A protein surface that mixes hydrocarbon with charge asks two things of a binder. Its nonpolar patches must be covered by side chains of matching shape, while any carboxylate or backbone group buried along the way needs a partner to replace the water it loses. The target here, an Mth938-like domain-containing protein from a gammaproteobacterium, poses this problem to a nanobody.

Target sequence: MKMALDDTGGRNVITAYEPGRVTVRERVFERSVIILPTTLHADWRVTDTRALRASDFGPLLEKPPEVVILGSGDAQLFPNPSVMTTLMDLGVGIEVMDNAAACRTYNILLAEDRHVALALIFAADAESIDPGP

Starting nanobody: QVQLQESGGGLVQPGGSLRLSCAASGDINSRTRMGWYRQAPGHQRELVAVKGYKDGAFYTESVKGRFTISRDNARKMVYLQMNSLKPEDTAVYYCNALPRSGSSGYRDPEDYWGQGTQVTVSS

Residues are numbered sequentially along each chain, without an antibody numbering scheme. All structures are predictions, and each verdict on binding is computed from the predicted interface rather than measured. Every mutant is made from, and compared with, the best design so far, called the parent. The first parent has no reliably modelled position on the target.

## Mutant 1: Y106N

Y106N, in the binder's CDR3, leaves the nanobody about as likely to bind, by the model. A large aromatic side chain gives way to a small amide that finds no consistent partner on the target. The parent keeps Y106.

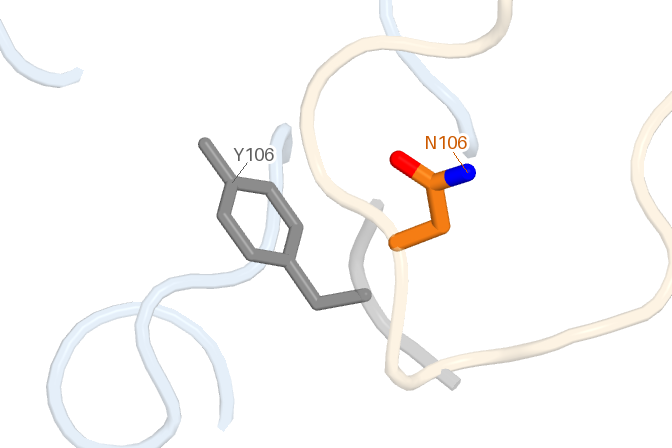
Y106N, with the parent superposed on the mutant's pose and no target residue near enough to draw; close-ups show old side chains in gray, new ones in orange and target residues in blue. Each close-up shows one of several predicted models, with close polar atoms joined by dashes; the text goes by what most predictions agree on, which may be fewer bonds.

## Mutant 2: F58Y

With F58Y in CDR2, the model finds the nanobody more likely to bind. A well-defined complex appears, in which the tyrosine lies against the target's helical G58 and L61 and against L90. Glycine leaves room on a helix surface for a flat ring, and leucines provide a nonpolar surround. Phenylalanine has the same ring, however, so the hydroxyl presumably matters, although it shows no hydrogen bond that would explain why. This mutant becomes the parent.

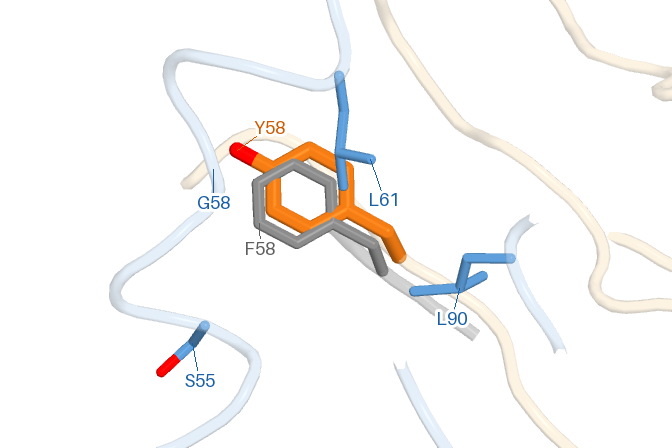
F58Y beside target residues S55, G58, L61 and L90.

## Mutant 3: Y58M

Y58M makes the nanobody far less likely to bind, by the model. The tyrosine's packing on target G58, L61 and L90 goes, and no dependable arrangement replaces it. Methionine is nonpolar but flexible, which suggests that hydrophobicity alone does not satisfy this patch. Y58 stays.

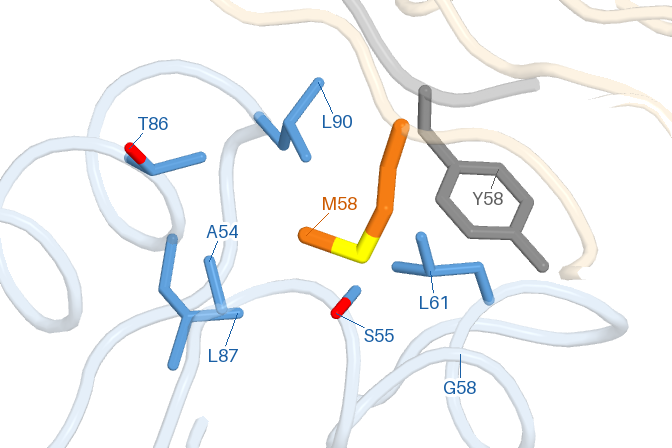
Y58M among target residues including G58, L61, T86 and L90.

## Mutant 4: R33V, Y53H, G56R, R107Y

The combination of R33V, Y53H, G56R and R107Y is much less likely to bind, according to the model. In the parent, CDR1 residue R33 hydrogen-bonds to the backbone of target L61 and rests on P64. In CDR2, the backbones of Y53 and G56 bond to target D89, and Y53 also packs on D89 and G91. CDR3 residue R107 forms a salt bridge with target D113. The mutant cannot be placed with confidence, but no single substitution can be blamed. None is kept.

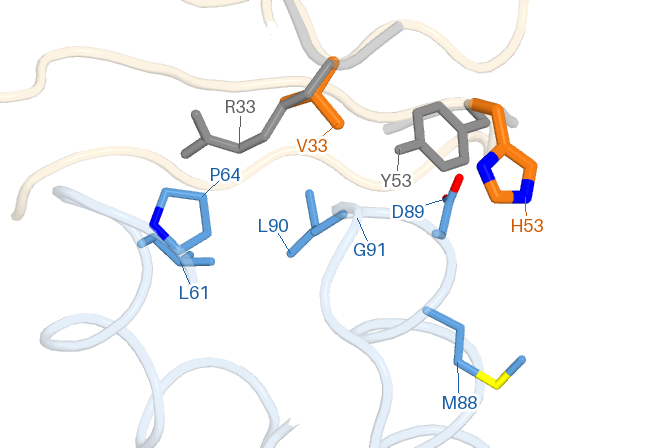
Y53H and R33V superposed on the parent's pose, near target L61, P64, D89 and G91.

## Mutant 5: A57T

The CDR2 substitution A57T yields a nanobody that is more likely to bind, by the model. Threonine, like the alanine before it, only grazes target L90. The differences lie elsewhere: binder R33 now packs on L90, while Y53 gives up its packing on D89 and G91 and its bond to the D89 backbone. The branched side chain may adjust how the loop sits, but the contacts do not clearly explain the gain. T57 is carried forward.

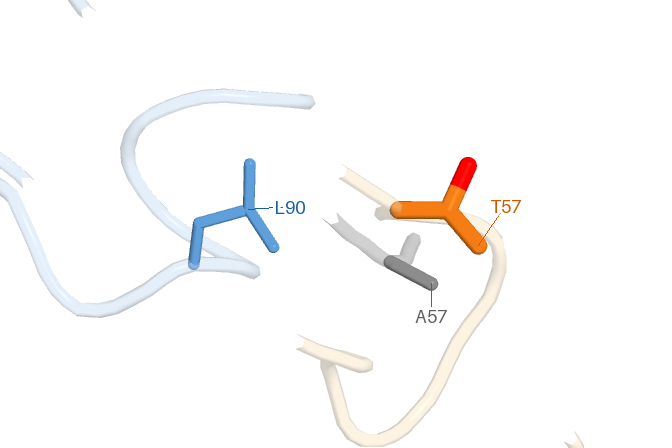
A57T next to target L90.

## Mutant 6: V50R, Y58V, R107K, P109I

Together, V50R, Y58V, R107K and P109I leave the nanobody far less likely to bind in the model. In the parent, V50 brushes target L90, P109 brushes P64, and R107 now only skims E66, D113, R114 and H115. Y58 alone among them packs firmly, on target G58 and L61. Its loss is a plausible reason that the complex becomes undefined, though the other substitutions may contribute. The parent stands.

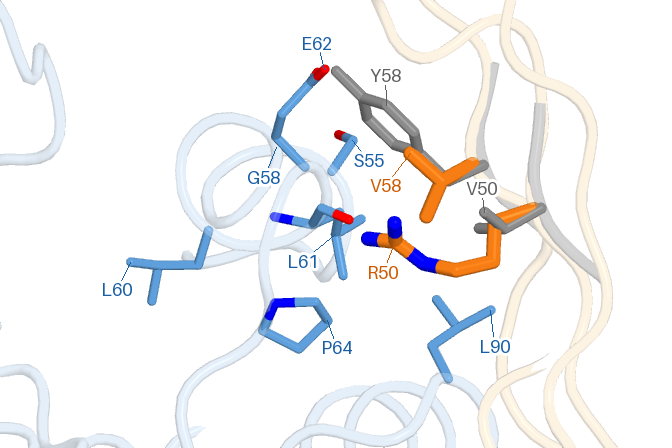
V50R and Y58V overlaid on the parent's pose, with target G58, L61, E62 and L90.

## Mutant 7: K54T

K54T, in CDR2, has no clear effect on how likely the model finds binding. Both residues bond to target D89 through their backbone, and threonine trades the lysine's packing for a side-chain hydrogen bond to the same aspartate. Binder Y53 regains its former contacts with D89 and G91, while R33 lets go of L90. The lysine's positive charge appears dispensable even beside a carboxylate, but without a gain K54 remains.

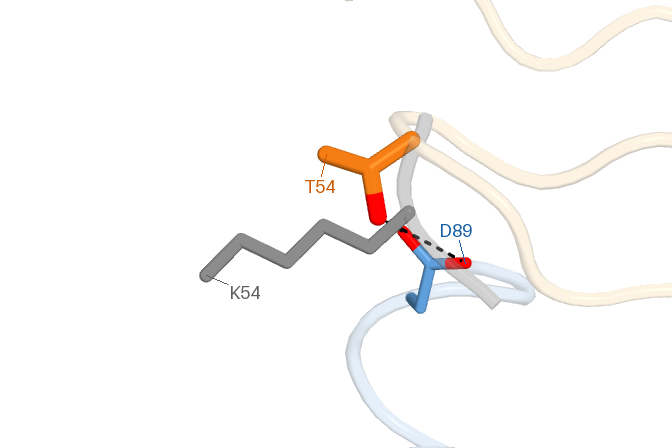
K54T alongside target D89.

## Mutant 8: K51Q, G52P, Y58R, R100L

By the model, a mutant carrying K51Q, G52P, Y58R and R100L is much less likely to bind. The parent's K51 and G52 lightly touch target L90, with G52 also near D89; Y58 covers target G58 and L61, and R100 leans on G91. No reliable complex survives. Proline could distort CDR2, and arginine brings charge to a nonpolar patch, but these effects cannot be separated. The set is dropped.

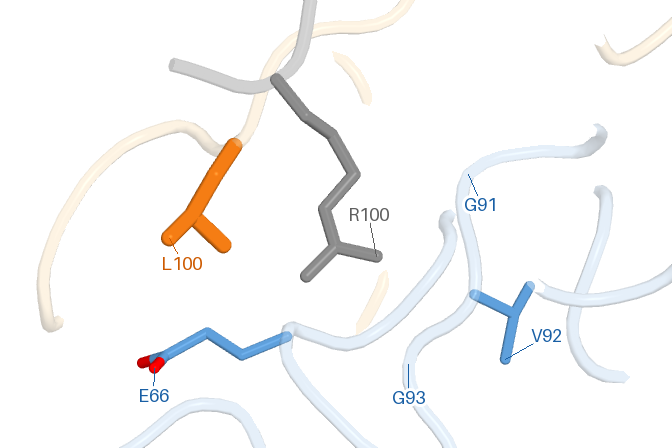
R100L on the parent's pose, near target E66, G91, V92 and G93.

## Mutant 9: R33G

R33G alone makes binding far less likely, by the model. The arginine does two jobs, hydrogen-bonding to the backbone of target L61 and packing on P64 and L90. Its long stem and terminal hydrogen-bond donors suit a place where exposed backbone lies among nonpolar side chains. Glycine offers neither, and the modelled binder no longer settles on the target. R33 is retained.

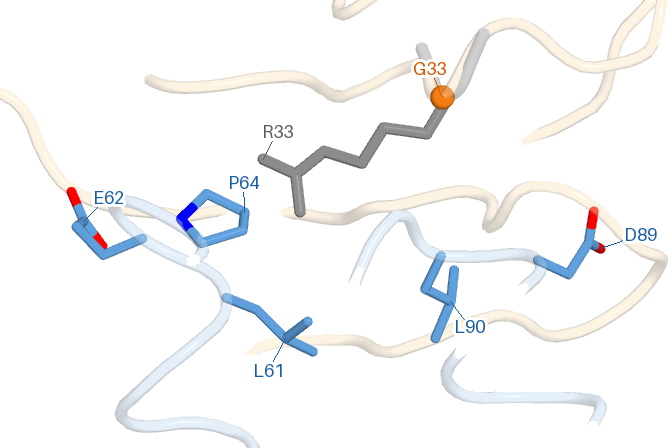
R33G overlaid on the parent's pose, with target L61, P64 and L90.

## Mutant 10: Y53R

The model judges Y53R much less likely to bind. Here the complex persists: the backbone of residue 53 still bonds to target D89 and adds a bond to that residue's backbone. Binder R33 loses its packing on L90, but that also happens with K54T at no evident cost. The contacts therefore do not explain the drop. Arginine forms no salt bridge with the nearby aspartate, and the parent keeps Y53.

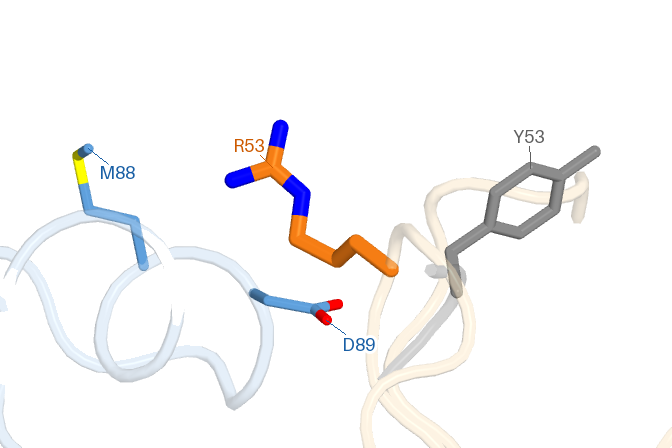
Y53R beside target M88 and D89.

## Mutant 11: R33S

With R33S, the nanobody is far less likely to bind, as modelled, and has no trustworthy position on the target. Serine can donate a hydrogen bond, but is probably too short to reach the target's L61 backbone or cover P64 and L90. Taken with R33G, this suggests that the position needs reach. The arginine stays.

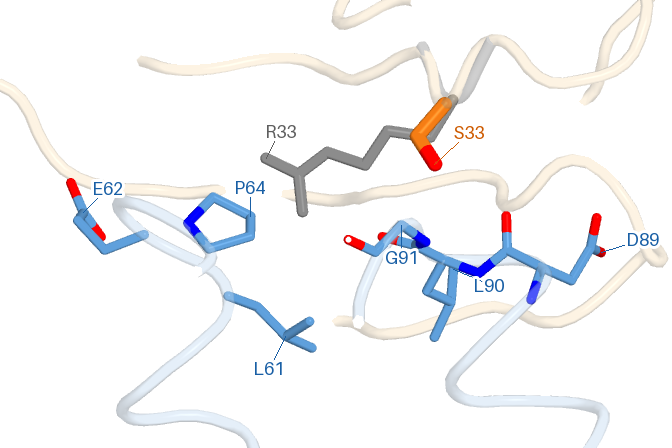
R33S superposed on the parent's pose, near target L61, P64 and L90.

## Mutant 12: D108T

D108T in CDR3 is about as likely to bind as the parent, by the model. The aspartate makes only glancing contact with target E66 and H115, and threonine makes none that lasts. Removing a negative charge near a glutamate might seem helpful, but so loose an encounter apparently matters little. D108 remains.

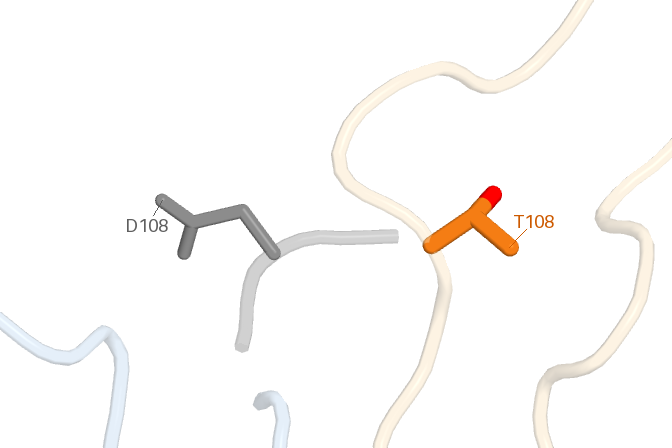
D108T, with the parent superposed on the mutant's pose and no target residue close enough to show.

## Mutant 13: Y58T

Y58T is much less likely to bind in the model's estimate. Threonine keeps a hydroxyl but lacks the ring that spans target G58 and L61, and the complex becomes uncertain. Since phenylalanine and methionine also fall short, the patch seems to favor the whole tyrosine, with its hydroxyl at the end of a rigid ring. The parent is unchanged.

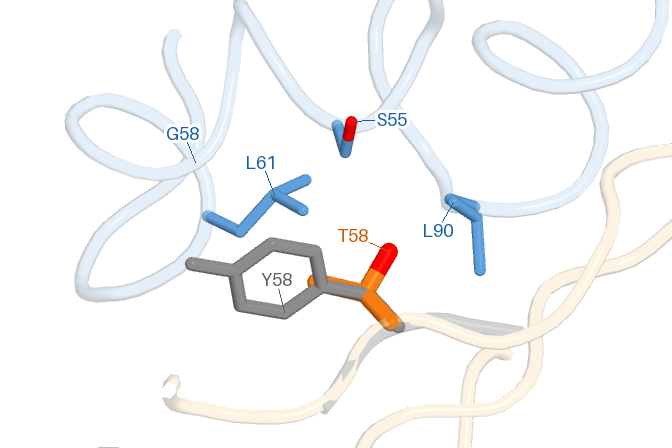
Y58T on the parent's pose, with target S55, G58, L61 and L90.

## Mutant 14: G56S, R100K, S104L, Y106H

Combining G56S, R100K, S104L and Y106H leaves the modelled likelihood of binding about level. S56 preserves the backbone bond to target D89, adds a side-chain bond to it, and packs on D89 and L90. H106 packs on target R114, which tyrosine only brushed. K100 loses the arginine's contact with G91, and residue 104 stays clear of the target in both forms. Binder Y53 and R33 shift as they do with K54T. Gains and losses may cancel, and nothing is carried forward.

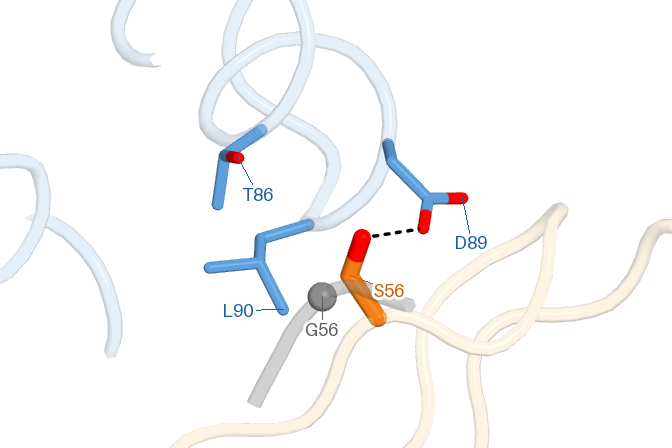
G56S beside target T86, D89 and L90.

## Mutant 15: P99Q, G105F, Y106W, R107G

The CDR3 set P99Q, G105F, Y106W and R107G is more likely to bind, by the model. Where G105 had no regular partner, F105 packs on target M88 and G93. Y106 merely skimmed target E66 and R114, whereas W106 packs on V67, E95 and L109 and hydrogen-bonds to E95. Tryptophan suits such mixed surroundings, offering a broad nonpolar face and an NH for the carboxylate.

Residue 99 remains out of contact, G107 touches E66 and R114 only faintly, and binder R33 loses its packing on P64. The aromatic pair is the likeliest source of the gain, although no substitution is tested alone. All four pass into the new parent.

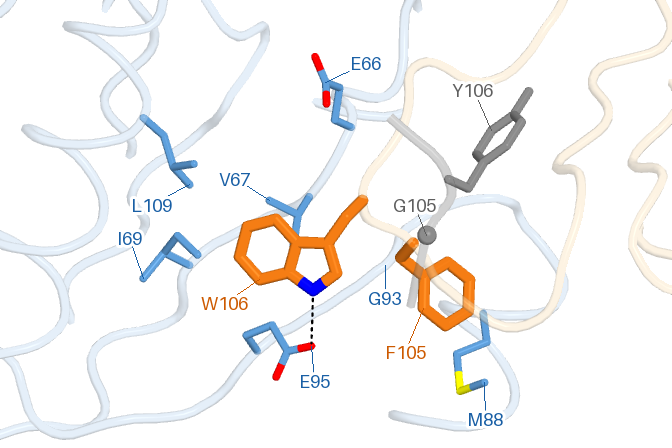
Y106W and G105F, with the parent superposed on the mutant's pose, among target V67, M88, G93, E95 and L109.

## Mutant 16: G52Y

G52Y, in CDR2, renders the nanobody far less likely to bind, according to the model. The glycine sits just within touch of target D89 and L90, and with tyrosine there is no convincing complex. A bulky ring probably crowds this close approach or alters the loop's shape. G52 is kept.

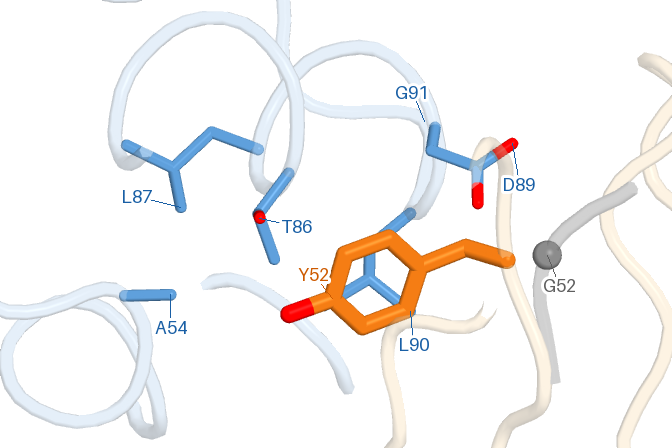
G52Y overlaid on the parent's pose, near target T86, D89, L90 and G91.

## Mutant 17: K54T

Made on the current parent, K54T is again neither more nor less likely to bind, by the model. The backbone bond to target D89 persists, and a side-chain hydrogen bond once more replaces packing. Agreement across two parents suggests that the backbone is this position's main contribution. K54 stays.

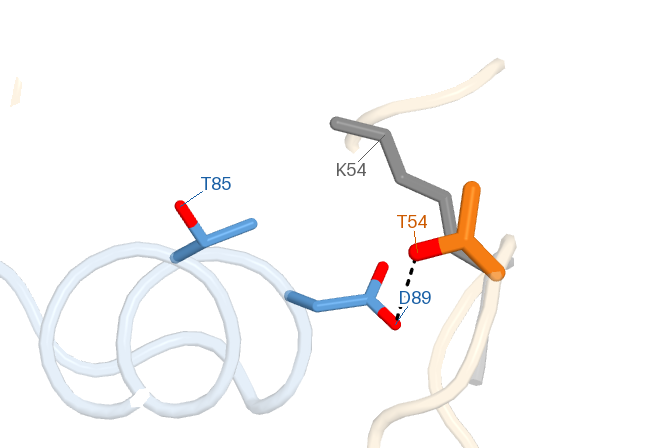
K54T with target T85 and D89.

## Mutant 18: G56L

The model makes G56L much less likely to bind. The backbone of G56 bonds to target D89, and with leucine the binder has no assured placement. Serine was accommodated here in mutant 14, so glycine is not strictly required; a larger, nonpolar side chain probably fits poorly beside the carboxylate. The substitution is discarded.

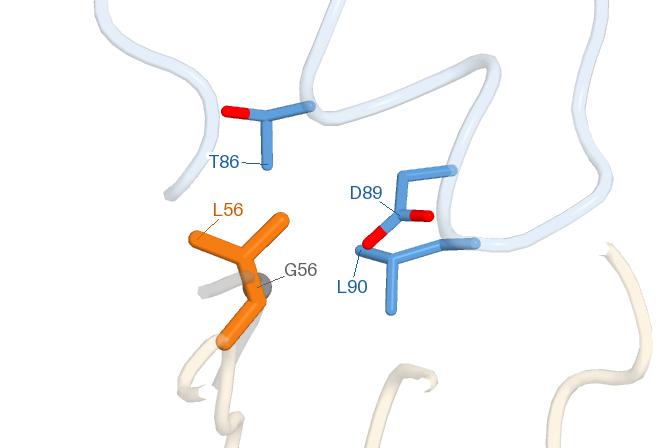
G56L on the parent's pose, near target T86, D89 and L90.

## What the site asks of a binder

The best design is mutant 15, which carries A57T, F58Y, P99Q, G105F, Y106W and R107G. By the model, it is far more likely to bind than the starting nanobody, and its interface is predicted with confidence.

Final nanobody: QVQLQESGGGLVQPGGSLRLSCAASGDINSRTRMGWYRQAPGHQRELVAVKGYKDGTYYTESVKGRFTISRDNARKMVYLQMNSLKPEDTAVYYCNALQRSGSSFWGDPEDYWGQGTQVTVSS

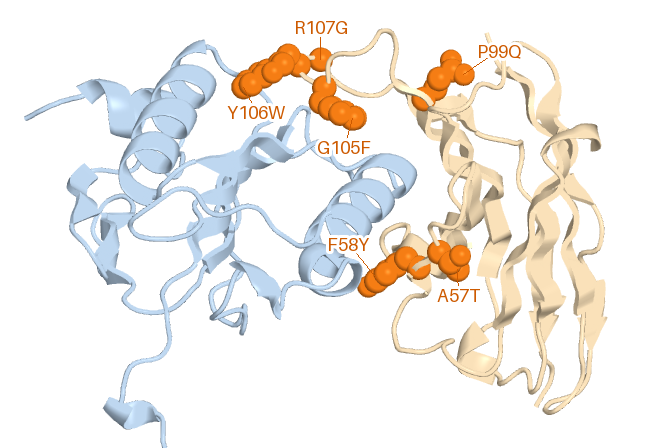
The whole final complex, with the target in pale blue, the binder in pale orange and side chains that differ from the start as orange spheres.

The predictions favor tyrosine at binder position 58, over target G58 and L61, and a long hydrogen-bond donor at 33, where arginine reaches the backbones of L61 and L90. They favor a CDR2 loop whose backbone, from Y53 to G56, bonds to target D89, with threonine at 57. In CDR3 they favor, as part of a set, aromatics at 105 and 106 that cover target M88, G93, V67 and L109 and supply a donor to E95.

Further modelled contacts complete the interface, though their individual worth is not established. Framework residues Y37 and L47 engage target E62, L98 packs on P64, and R100 bonds to the backbones of P65, E66 and G91. D108 bonds to target H115 while lying close to the like charge of E66.

Binder position 54 accepts lysine or threonine. What the predictions disfavor is replacing Y58, shortening R33, putting arginine at 53, or adding bulk at 52 and 56, where the loop approaches the target's D89.